The target is the plasmid pRiA4b ORF-3-like protein from Acholeplasma hippikon.

Target sequence: MNFRLKIEMNNVEEIYPKGLYFVAILPVNITFLQLHKVIMACTNYQDYHQWDFNFNNEFEVKEINKFDLEMRENPFRPGTKFPDLLEAKDTVIKDFFTIMDRFIWISNISGTIQLY

Starting antibody Fv, with heavy (HC) and light (LC) chains each numbered sequentially: VH: EVQLQESGPSLVKPSQTLSLTCSVTGDSVARRSWSWIRKFPGNKLEYMGYIDAGGGTDYHPSLKSRISITRDTSKNQHYLQLSSVTTEDTATYYCANFYRGYWGEGTLVTVSA VL: DIVLTQSPATLSVTPGDSVSLSCRASQSIFIRLHWYQQKSHESPRLLIKYLRTLESGIPSRFSGSGSGTDFTLSINSVETEDFGMYFCQQRRNDLITFGGGTKLEIK

A model of the two together, with the target as the first chain:
């Protein structure tokens, strides 16, 4: 079973005046780490920048580091609400594109992903 | 290895204040968020509230008028106080950290005349 | 408030059986459903987080599934160490809610 995803890149109009997007047909059971690797391969970006997938500021899926947990336990502003934090290598994409019909924002690459 | 251990009286009379201590070894109370949970007879679990690393607290609305969670970072301990207890507060009380998956062993507190 | 209703209350099985435990939420919680195991005289242990992600060290015979309000914990070939209480749990902002639990016991 596969998803058909449209991956749109932001801020590329200088090189691509009409915009740039990719359509990917991917198994529903791949992880967000694997999806990230597909996006890097499609965009020719170097895979050393910090990245995440954000779902309407409700969920953040990334390679979790120690500061992510520390910030949630000791927020800079008391009472700060954080999105739920999930590990990209362990989280399959199926649930996010099957249940949620919302834009996904890719940090540090600046793009959106949606069912197409 | 991180260990959490609850301590305090096992019997409390109605109208008194229930006071429990969570002692932490292997991690710093000052750097983490700490929660209290209780398990009633009949196996129902209730989340009570937390204290964060900055000392801020948040409590379940049904308990807000009579609960206090505090800490002493020099002793590496945090505390639960629940005032005006009734027999309905009889439960096993746990301290925990949900972000890191730490749980204490739990302590049974019976509220009885 | 979000209510989690677990069924059945008790499930009696023989080791080697495959079982399913149900949790129903009173409103949609998407994937914010977690499963805990609690054996006698122990504290709760997280098994599954966010619908289907196994916690580190949890055997693969445990799996989660569901659809926003209806959730299932499945145990493929129950082992003797699996008997005990199972709780579903949700967290939404500052509200944490537990289900009433299912007791898995030996027949």
């Amino acid at each position: 079973m596969n998803f058909r995803l449209k991956i749109e890149m932001n801020n590329v109009e200088e090189i691509y005046p009409k915009g740039l997007y990719f359509v990917a047909i991917l198994p529903v059971n791949i992880t967000f780490l694997q999806l990230h690797k597909v996006i890097m391969a499609c965009t020719n970006y170097q895979d050393y920048h910090q990245w995440d997938f954000n779902f309407n500021n409700e969920f953040e899926v990334k390679e979790i580091n120690k500061f992510d947990l520390e910030m949630r336990e000791n927020p800079f502003r008391p009472g700060t609400k954080f999105p739920d934090l999930l590990e990209a290598k362990d989280t399959v994409i199926k649930d996010f594109f099957t249940i949620m019909d919302r834009f996904i924002w890719i940090s540090n690459i600046s793009g959106t992903i949606q069912l197409y | 290895e991180v260990q959490l251990q609850e301590s305090g009286p096992s019997l409390v009379k109605p109208s008194q204040t229930l006071s429990l201590t969570c002692s932490v070894t292997g991690d710093s109370v000052a750097r983490r968020s700490w929660s209290w949970i209780r398990k009633f007879p009949g196996n129902k679990l209730e989340y009570m509230g937390y204290i964060d690393a900055g000392g801020g607290t948040d409590y379940h609305p049904s308990l807000k008028s009579r609960i206090s969670i505090t800490r002493d970072t020099s002793k590496n301990q945090h505390y639960l106080q629940l005032s005006s207890v009734t027999t309905e507060d009889t439960a096993t009380y746990y301290c925990a950290n949900f972000y890191r998956g730490y749980w204490g062993e739990g302590t049974l507190v019976t509220v009885s005349a | 408030d979000i209510v989690l209703t677990q069924s059945p209350a008790t499930l009696s099985v023989t080791p080697g059986d495959s079982v399913s435990l149900s949790c129903r939420a009173s409103q949609s919680i998407f994937i914010r459903l977690h499963w805990y195991q609690q054996k006698s005289h122990e504290s709760p242990r997280l098994l599954i987080k966010y619908l289907r992600t196994l916690e580190s060290g949890i055997p693969s015979r445990f799996s989660g599934s569901g659809s926003g309000t209806d959730f299932t914990l499945s145990i493929n070939s129950v082992e003797t160490e699996d008997f005990g209480m199972y709780f579903c749990q949700q967290r939404r902002n500052d509200l944490i809610t537990f289900g009433g639990g299912t007791k898995l016991e030996i027949k």

Every structure and effect described here is computed from a model of the interface, not measured.

Round 1 tries HC R31N/HC R32I/LC R52S. HC R31 forms a salt bridge with target E70, HC R32 rests against target E73, and LC R52 pairs with target D95 while lying near the like charge of target K94. The predicted effect on binding, relative to the starting design, is a large reduction. The model cannot place the variant reliably. Removing positive charge from beside these acidic residues is a plausible cause, though no single mutation can be blamed.

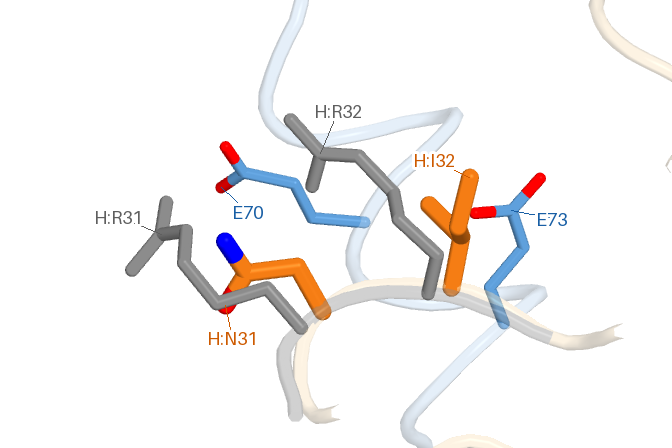
HC R31N/HC R32I near target E70 and E73, with old side chains in gray, new ones in orange and target residues in blue. Each close-up shows one of several predicted models, with close polar atoms joined by dashes; some don't hold up in repeat predictions, and the text doesn't count them.

Round 2 tries LC F30H/LC Y50M on the starting design, which is still the parent. LC F30 lies against target F59, D95, F96 and I99, while LC Y50 covers target F59, D84 and L86 and hydrogen-bonds to D84. The pair is predicted to weaken binding. Histidine keeps only F59 and F96, and methionine gives up F59 and the hydrogen bond. HC S33 also loses its hold on target E73. Thinner packing and lost hydrogen bonds probably share the cost.

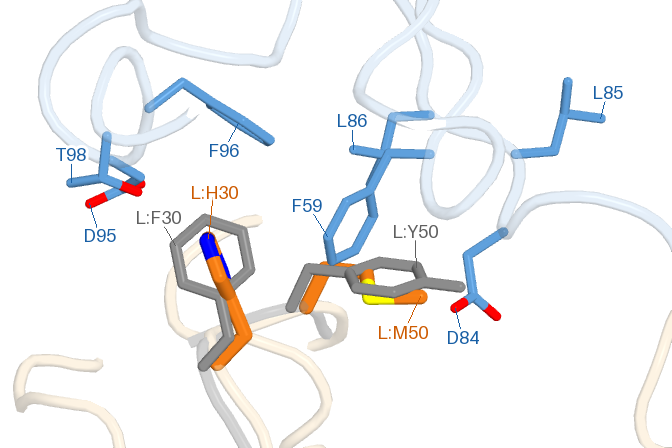
LC F30H/LC Y50M with target F59, D84, L86, D95 and F96.

Round 3 makes LC N93T in CDR-L3, where the asparagine touches target K81. With this mutation, binding would probably be severely compromised. No dependable pose emerges, and the modest original contact does not explain so large an effect.

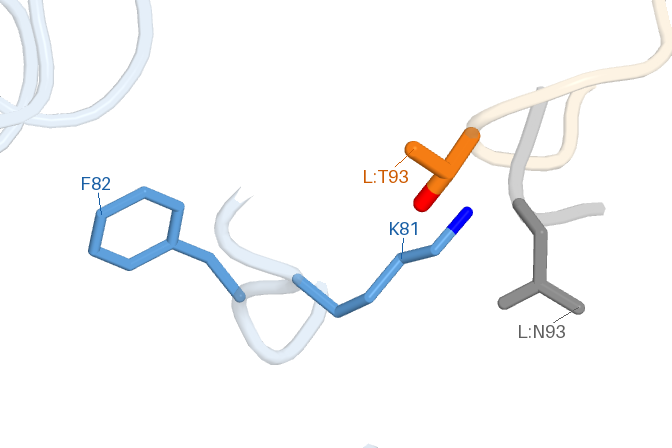
LC N93T beside target K81 and F82.

Round 4 makes LC R32Q in CDR-L1. The arginine forms a salt bridge with target D84, hydrogen-bonds to the backbone of target E58 and leans on target F59. Relative to the parent, the variant is expected to reduce binding. Glutamine still meets F59 and hydrogen-bonds to D84, but the salt bridge and the bond to E58 are gone. A shorter, neutral side chain seems a poor substitute between these acids.

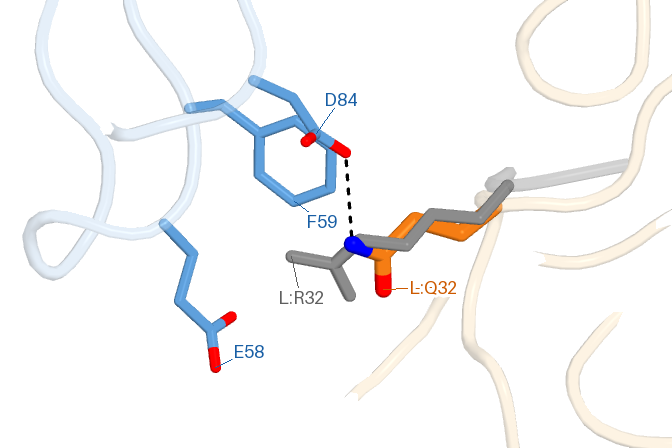
LC R32Q with target E58, F59 and D84.

Round 5 combines HC Y99L/LC F30L. HC Y99, in CDR-H3, sits against target R72 and E73, and LC F30 spans target F59, D95, F96 and I99. The combination improves predicted binding and becomes the parent. HC L99 now meets target L69 and E73, while LC L30 touches only F59. Pairing leucine with the hydrophobic L69 may help, or smaller side chains may let the loops settle better. The gain cannot be assigned to either mutation alone.

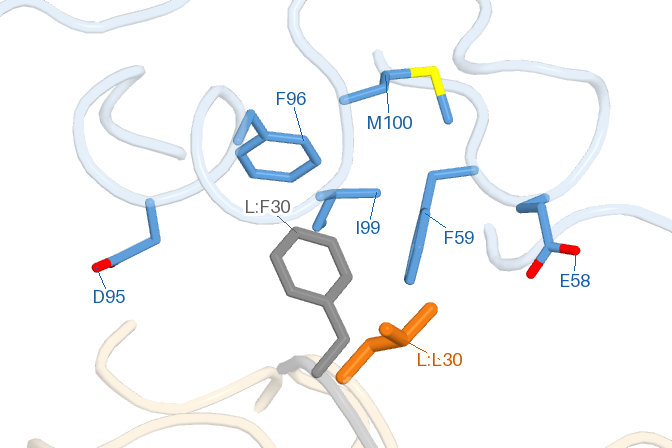
LC F30L with target F59, D95, F96 and I99.

Round 6 makes LC Y50I in CDR-L2, replacing the ring that lies over target F59, D84 and L86 and hydrogen-bonds to D84. The mutation would probably impair binding badly. The modelled complex has no trustworthy pose. Isoleucine is hydrophobic but lacks tyrosine's reach, flat face and hydroxyl, any of which may matter here.

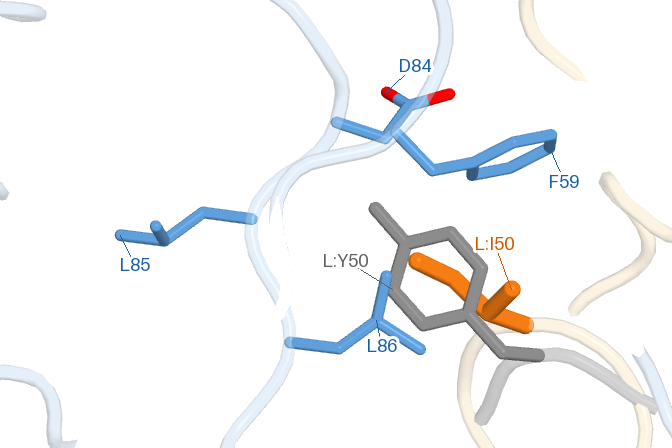
LC Y50I with target F59, D84, L85 and L86.

Round 7 makes LC R32W. In the current parent, this arginine forms salt bridges with target E58 and D84 and lies along target F59. The modelled result is a steep drop in binding. Tryptophan touches the same residues and hydrogen-bonds to D84, but cannot form salt bridges. LC L30 and LC I31 lose contact with F59, and HC R31 loses its pairing with target E70. As with glutamine, the missing charge is a likely cause, and the bulky ring may also displace its neighbours.

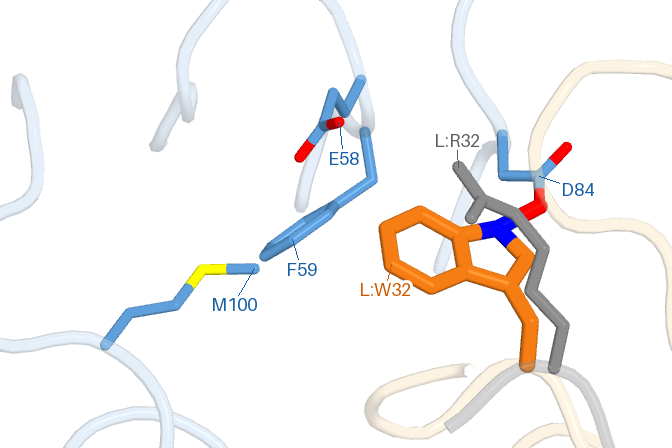
LC R32W with target E58, F59, D84 and M100.

Round 8 tries HC G54L/LC L30F/LC N93D. HC G54 grazes target N74, LC L30 touches target F59, and LC N93 only brushes target K81. The set is predicted to weaken binding sharply. HC L54 reaches target P75 and P78, and the restored LC F30 covers F59, F96, I99 and M100. LC D93 makes no lasting contact despite the nearby lysine, and the backbone hydrogen bond from HC S33 to target E73 disappears. Added hydrophobic contact is evidently not enough, though the responsible mutation is unclear.

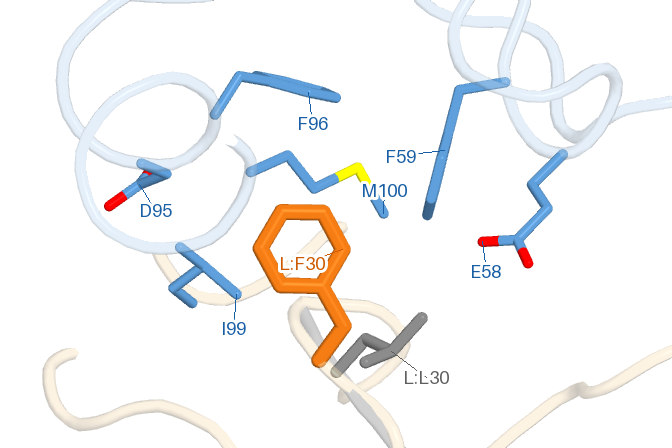
LC L30F with target F59, F96, I99 and M100.

Round 9 makes LC Y50K, again replacing the tyrosine on target F59, D84 and L86. Binding would probably suffer greatly. The model finds no convincing placement. Lysine could in principle pair with D84, so the result suggests that opposite charge cannot replace the ring's packing and hydrogen bond.

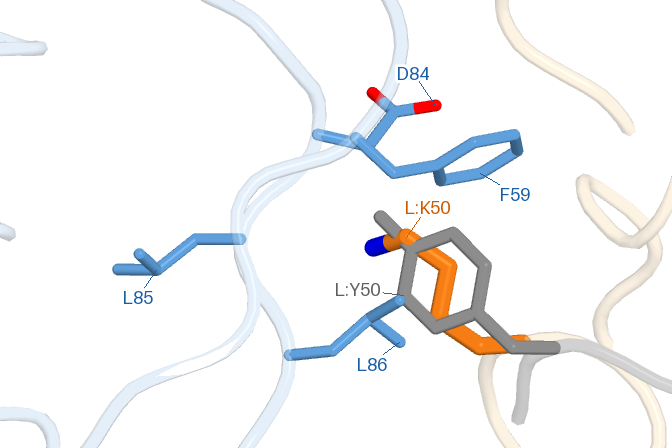
LC Y50K with target F59, D84, L85 and L86.

Round 10 tries LC L30M/LC Y50V/LC L51G. LC L30 contacts target F59, LC Y50 covers target F59, D84 and L86, and LC L51 rests on target D95. The computed effect relative to the parent is a large loss of binding, again without a reliable pose. Removing the tyrosine could be sufficient, given rounds 6 and 9, but the other mutations may contribute.

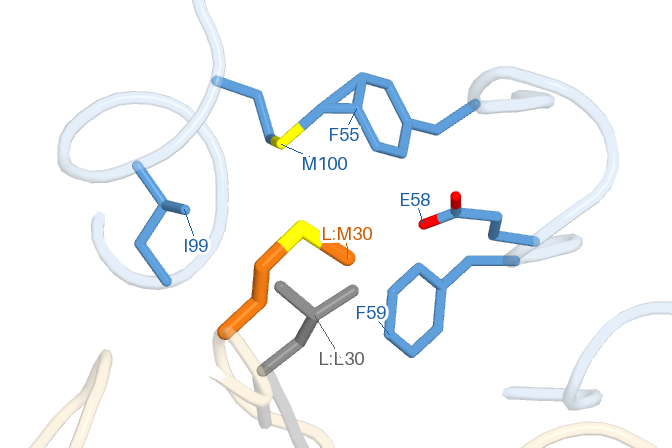
LC L30M with target F55, E58, F59, I99 and M100.

Round 11 makes HC D52N in CDR-H2, where the aspartate sits at the fringe of target E73. The mutation improves predicted binding and is carried into the new parent. Asparagine touches E73 just as lightly, so new contacts do not account for the gain. It probably relieves repulsion between the acids while keeping nearly the same shape.

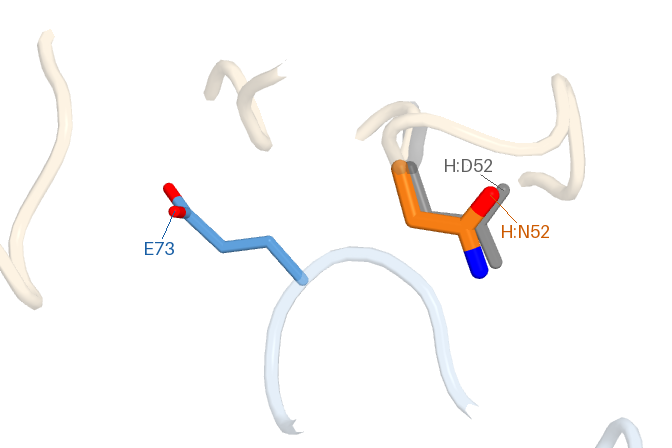
HC D52N beside target E73.

Round 12 makes HC R100F in CDR-H3. The arginine forms a salt bridge with target E73 and lies against target L69. With phenylalanine here, binding would probably be much poorer. The ring finds no stable contact and the pose shifts. The backbone hydrogen bonds of HC S33 and HC A53 to E73 are lost, and others form to E73 and target N74. Arginine appears to anchor E73 in a way that a nonpolar ring cannot.

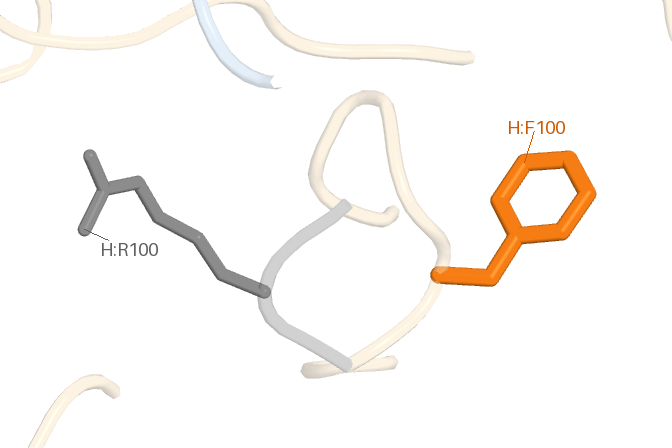
HC R100F, with the old binder laid onto the new pose and no target residue close enough to draw.

Round 13 makes HC L99W, replacing the leucine against target L69 and E73. The variant is expected to bind far less well than the parent. Tryptophan leaves L69 and meets target R72 and E73, just as the original tyrosine does. This suggests that a compact aliphatic side chain fits better than a large ring, although the contacts alone do not explain the size of the drop.

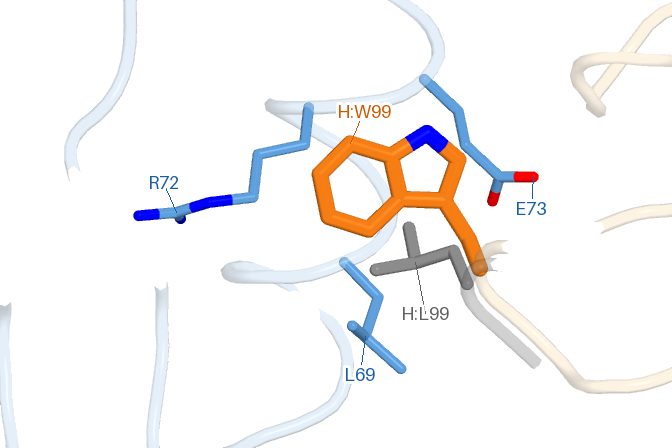
HC L99W with target L69, R72 and E73.

Round 14 tries HC S33N/HC N52Y/HC R100W. All lie near target E73: HC S33 makes a backbone hydrogen bond to it, HC N52 skims it, and HC R100 forms a salt bridge with it while touching target L69. The set weakens predicted binding. HC N33 keeps the backbone bond and adds packing, but HC Y52 has no consistent contact. HC W100 lies on L69 and target E70 and hydrogen-bonds to E73. HC A53 loses its backbone bond to E73, while HC R32 gains salt bridges to E70 and E73. These new polar contacts may explain why the loss is milder than with HC R100F, though the mutations are not separated.

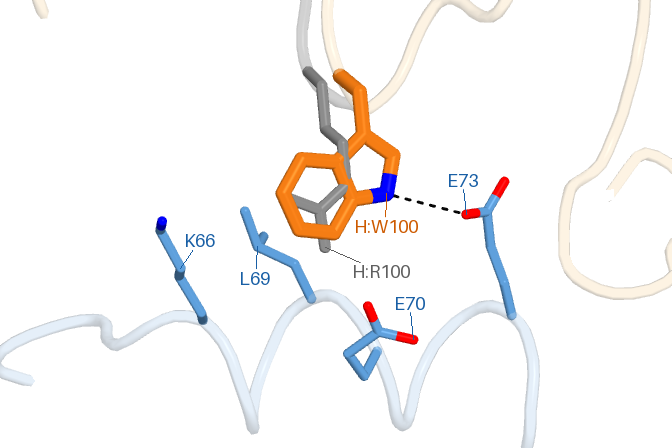
HC R100W with target K66, L69, E70 and E73.

Round 15 tries HC S33Q/HC G54S/LC L95D. HC S33 bonds to target E73 through the backbone, HC G54 is at the edge of target E73 and N74, and LC L95 has no regular target contact. Together they would probably improve binding, and the variant becomes the parent. HC Q33 keeps the backbone bond and also packs against E73, HC S54 only skims N74, and LC D95 stays off the target. Nearby, LC R92 gains a salt bridge to target E58, and LC N93 contacts target K81 and hydrogen-bonds to the backbone of target F82. HC L99 loses contact with target L69. A better-seated CDR-L3 and closer packing on E73 may both help, but no mutation is isolated.

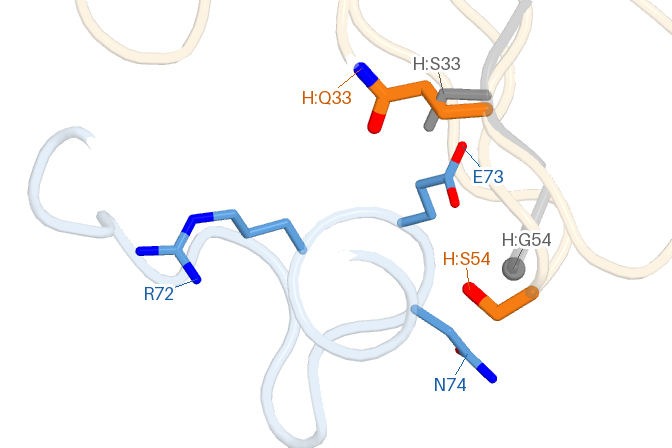
HC S33Q/HC G54S with target R72, E73 and N74.

The best design overall is the round 15 variant, predicted to bind far better than the start through a confidently modelled interface. It carries HC S33Q/HC D52N/HC G54S/HC Y99L/LC F30L/LC L95D.

Final sequence: VH: EVQLQESGPSLVKPSQTLSLTCSVTGDSVARRQWSWIRKFPGNKLEYMGYINASGGTDYHPSLKSRISITRDTSKNQHYLQLSSVTTEDTATYYCANFLRGYWGEGTLVTVSA VL: DIVLTQSPATLSVTPGDSVSLSCRASQSILIRLHWYQQKSHESPRLLIKYLRTLESGIPSRFSGSGSGTDFTLSINSVETEDFGMYFCQQRRNDDITFGGGTKLEIK

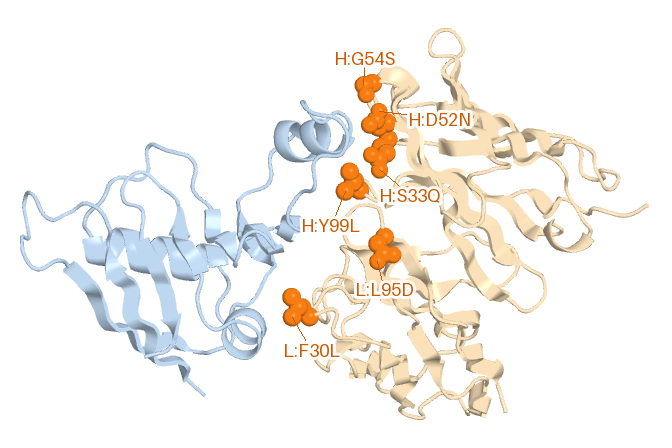
The whole final complex, with the target in pale blue, the binder in pale orange and side chains that differ from the start as orange spheres.

The predictions favor a binder that grips two areas of this target. Around target E73, they favor arginine at HC 100, hydrogen bonds from HC 33, HC 53 and HC N97, and neutral asparagine over aspartate at HC 52. Leucine does better than tryptophan at HC 99, and HC R31 pairs with the neighbouring target E70.

Around target E58, F59, D84 and L86, they favor arginine at LC 32 for salt bridges and tyrosine at LC 50 for packing and a hydrogen bond. Aliphatic LC L30 and LC I31 suffice to cover F59, while LC R92 and LC R52 pair with target E58 and D95. Asparagine is best kept at LC 93. The changes to avoid are replacing LC Y50, removing the charge at LC 32 or HC 100, and adding bulk merely to gain contact.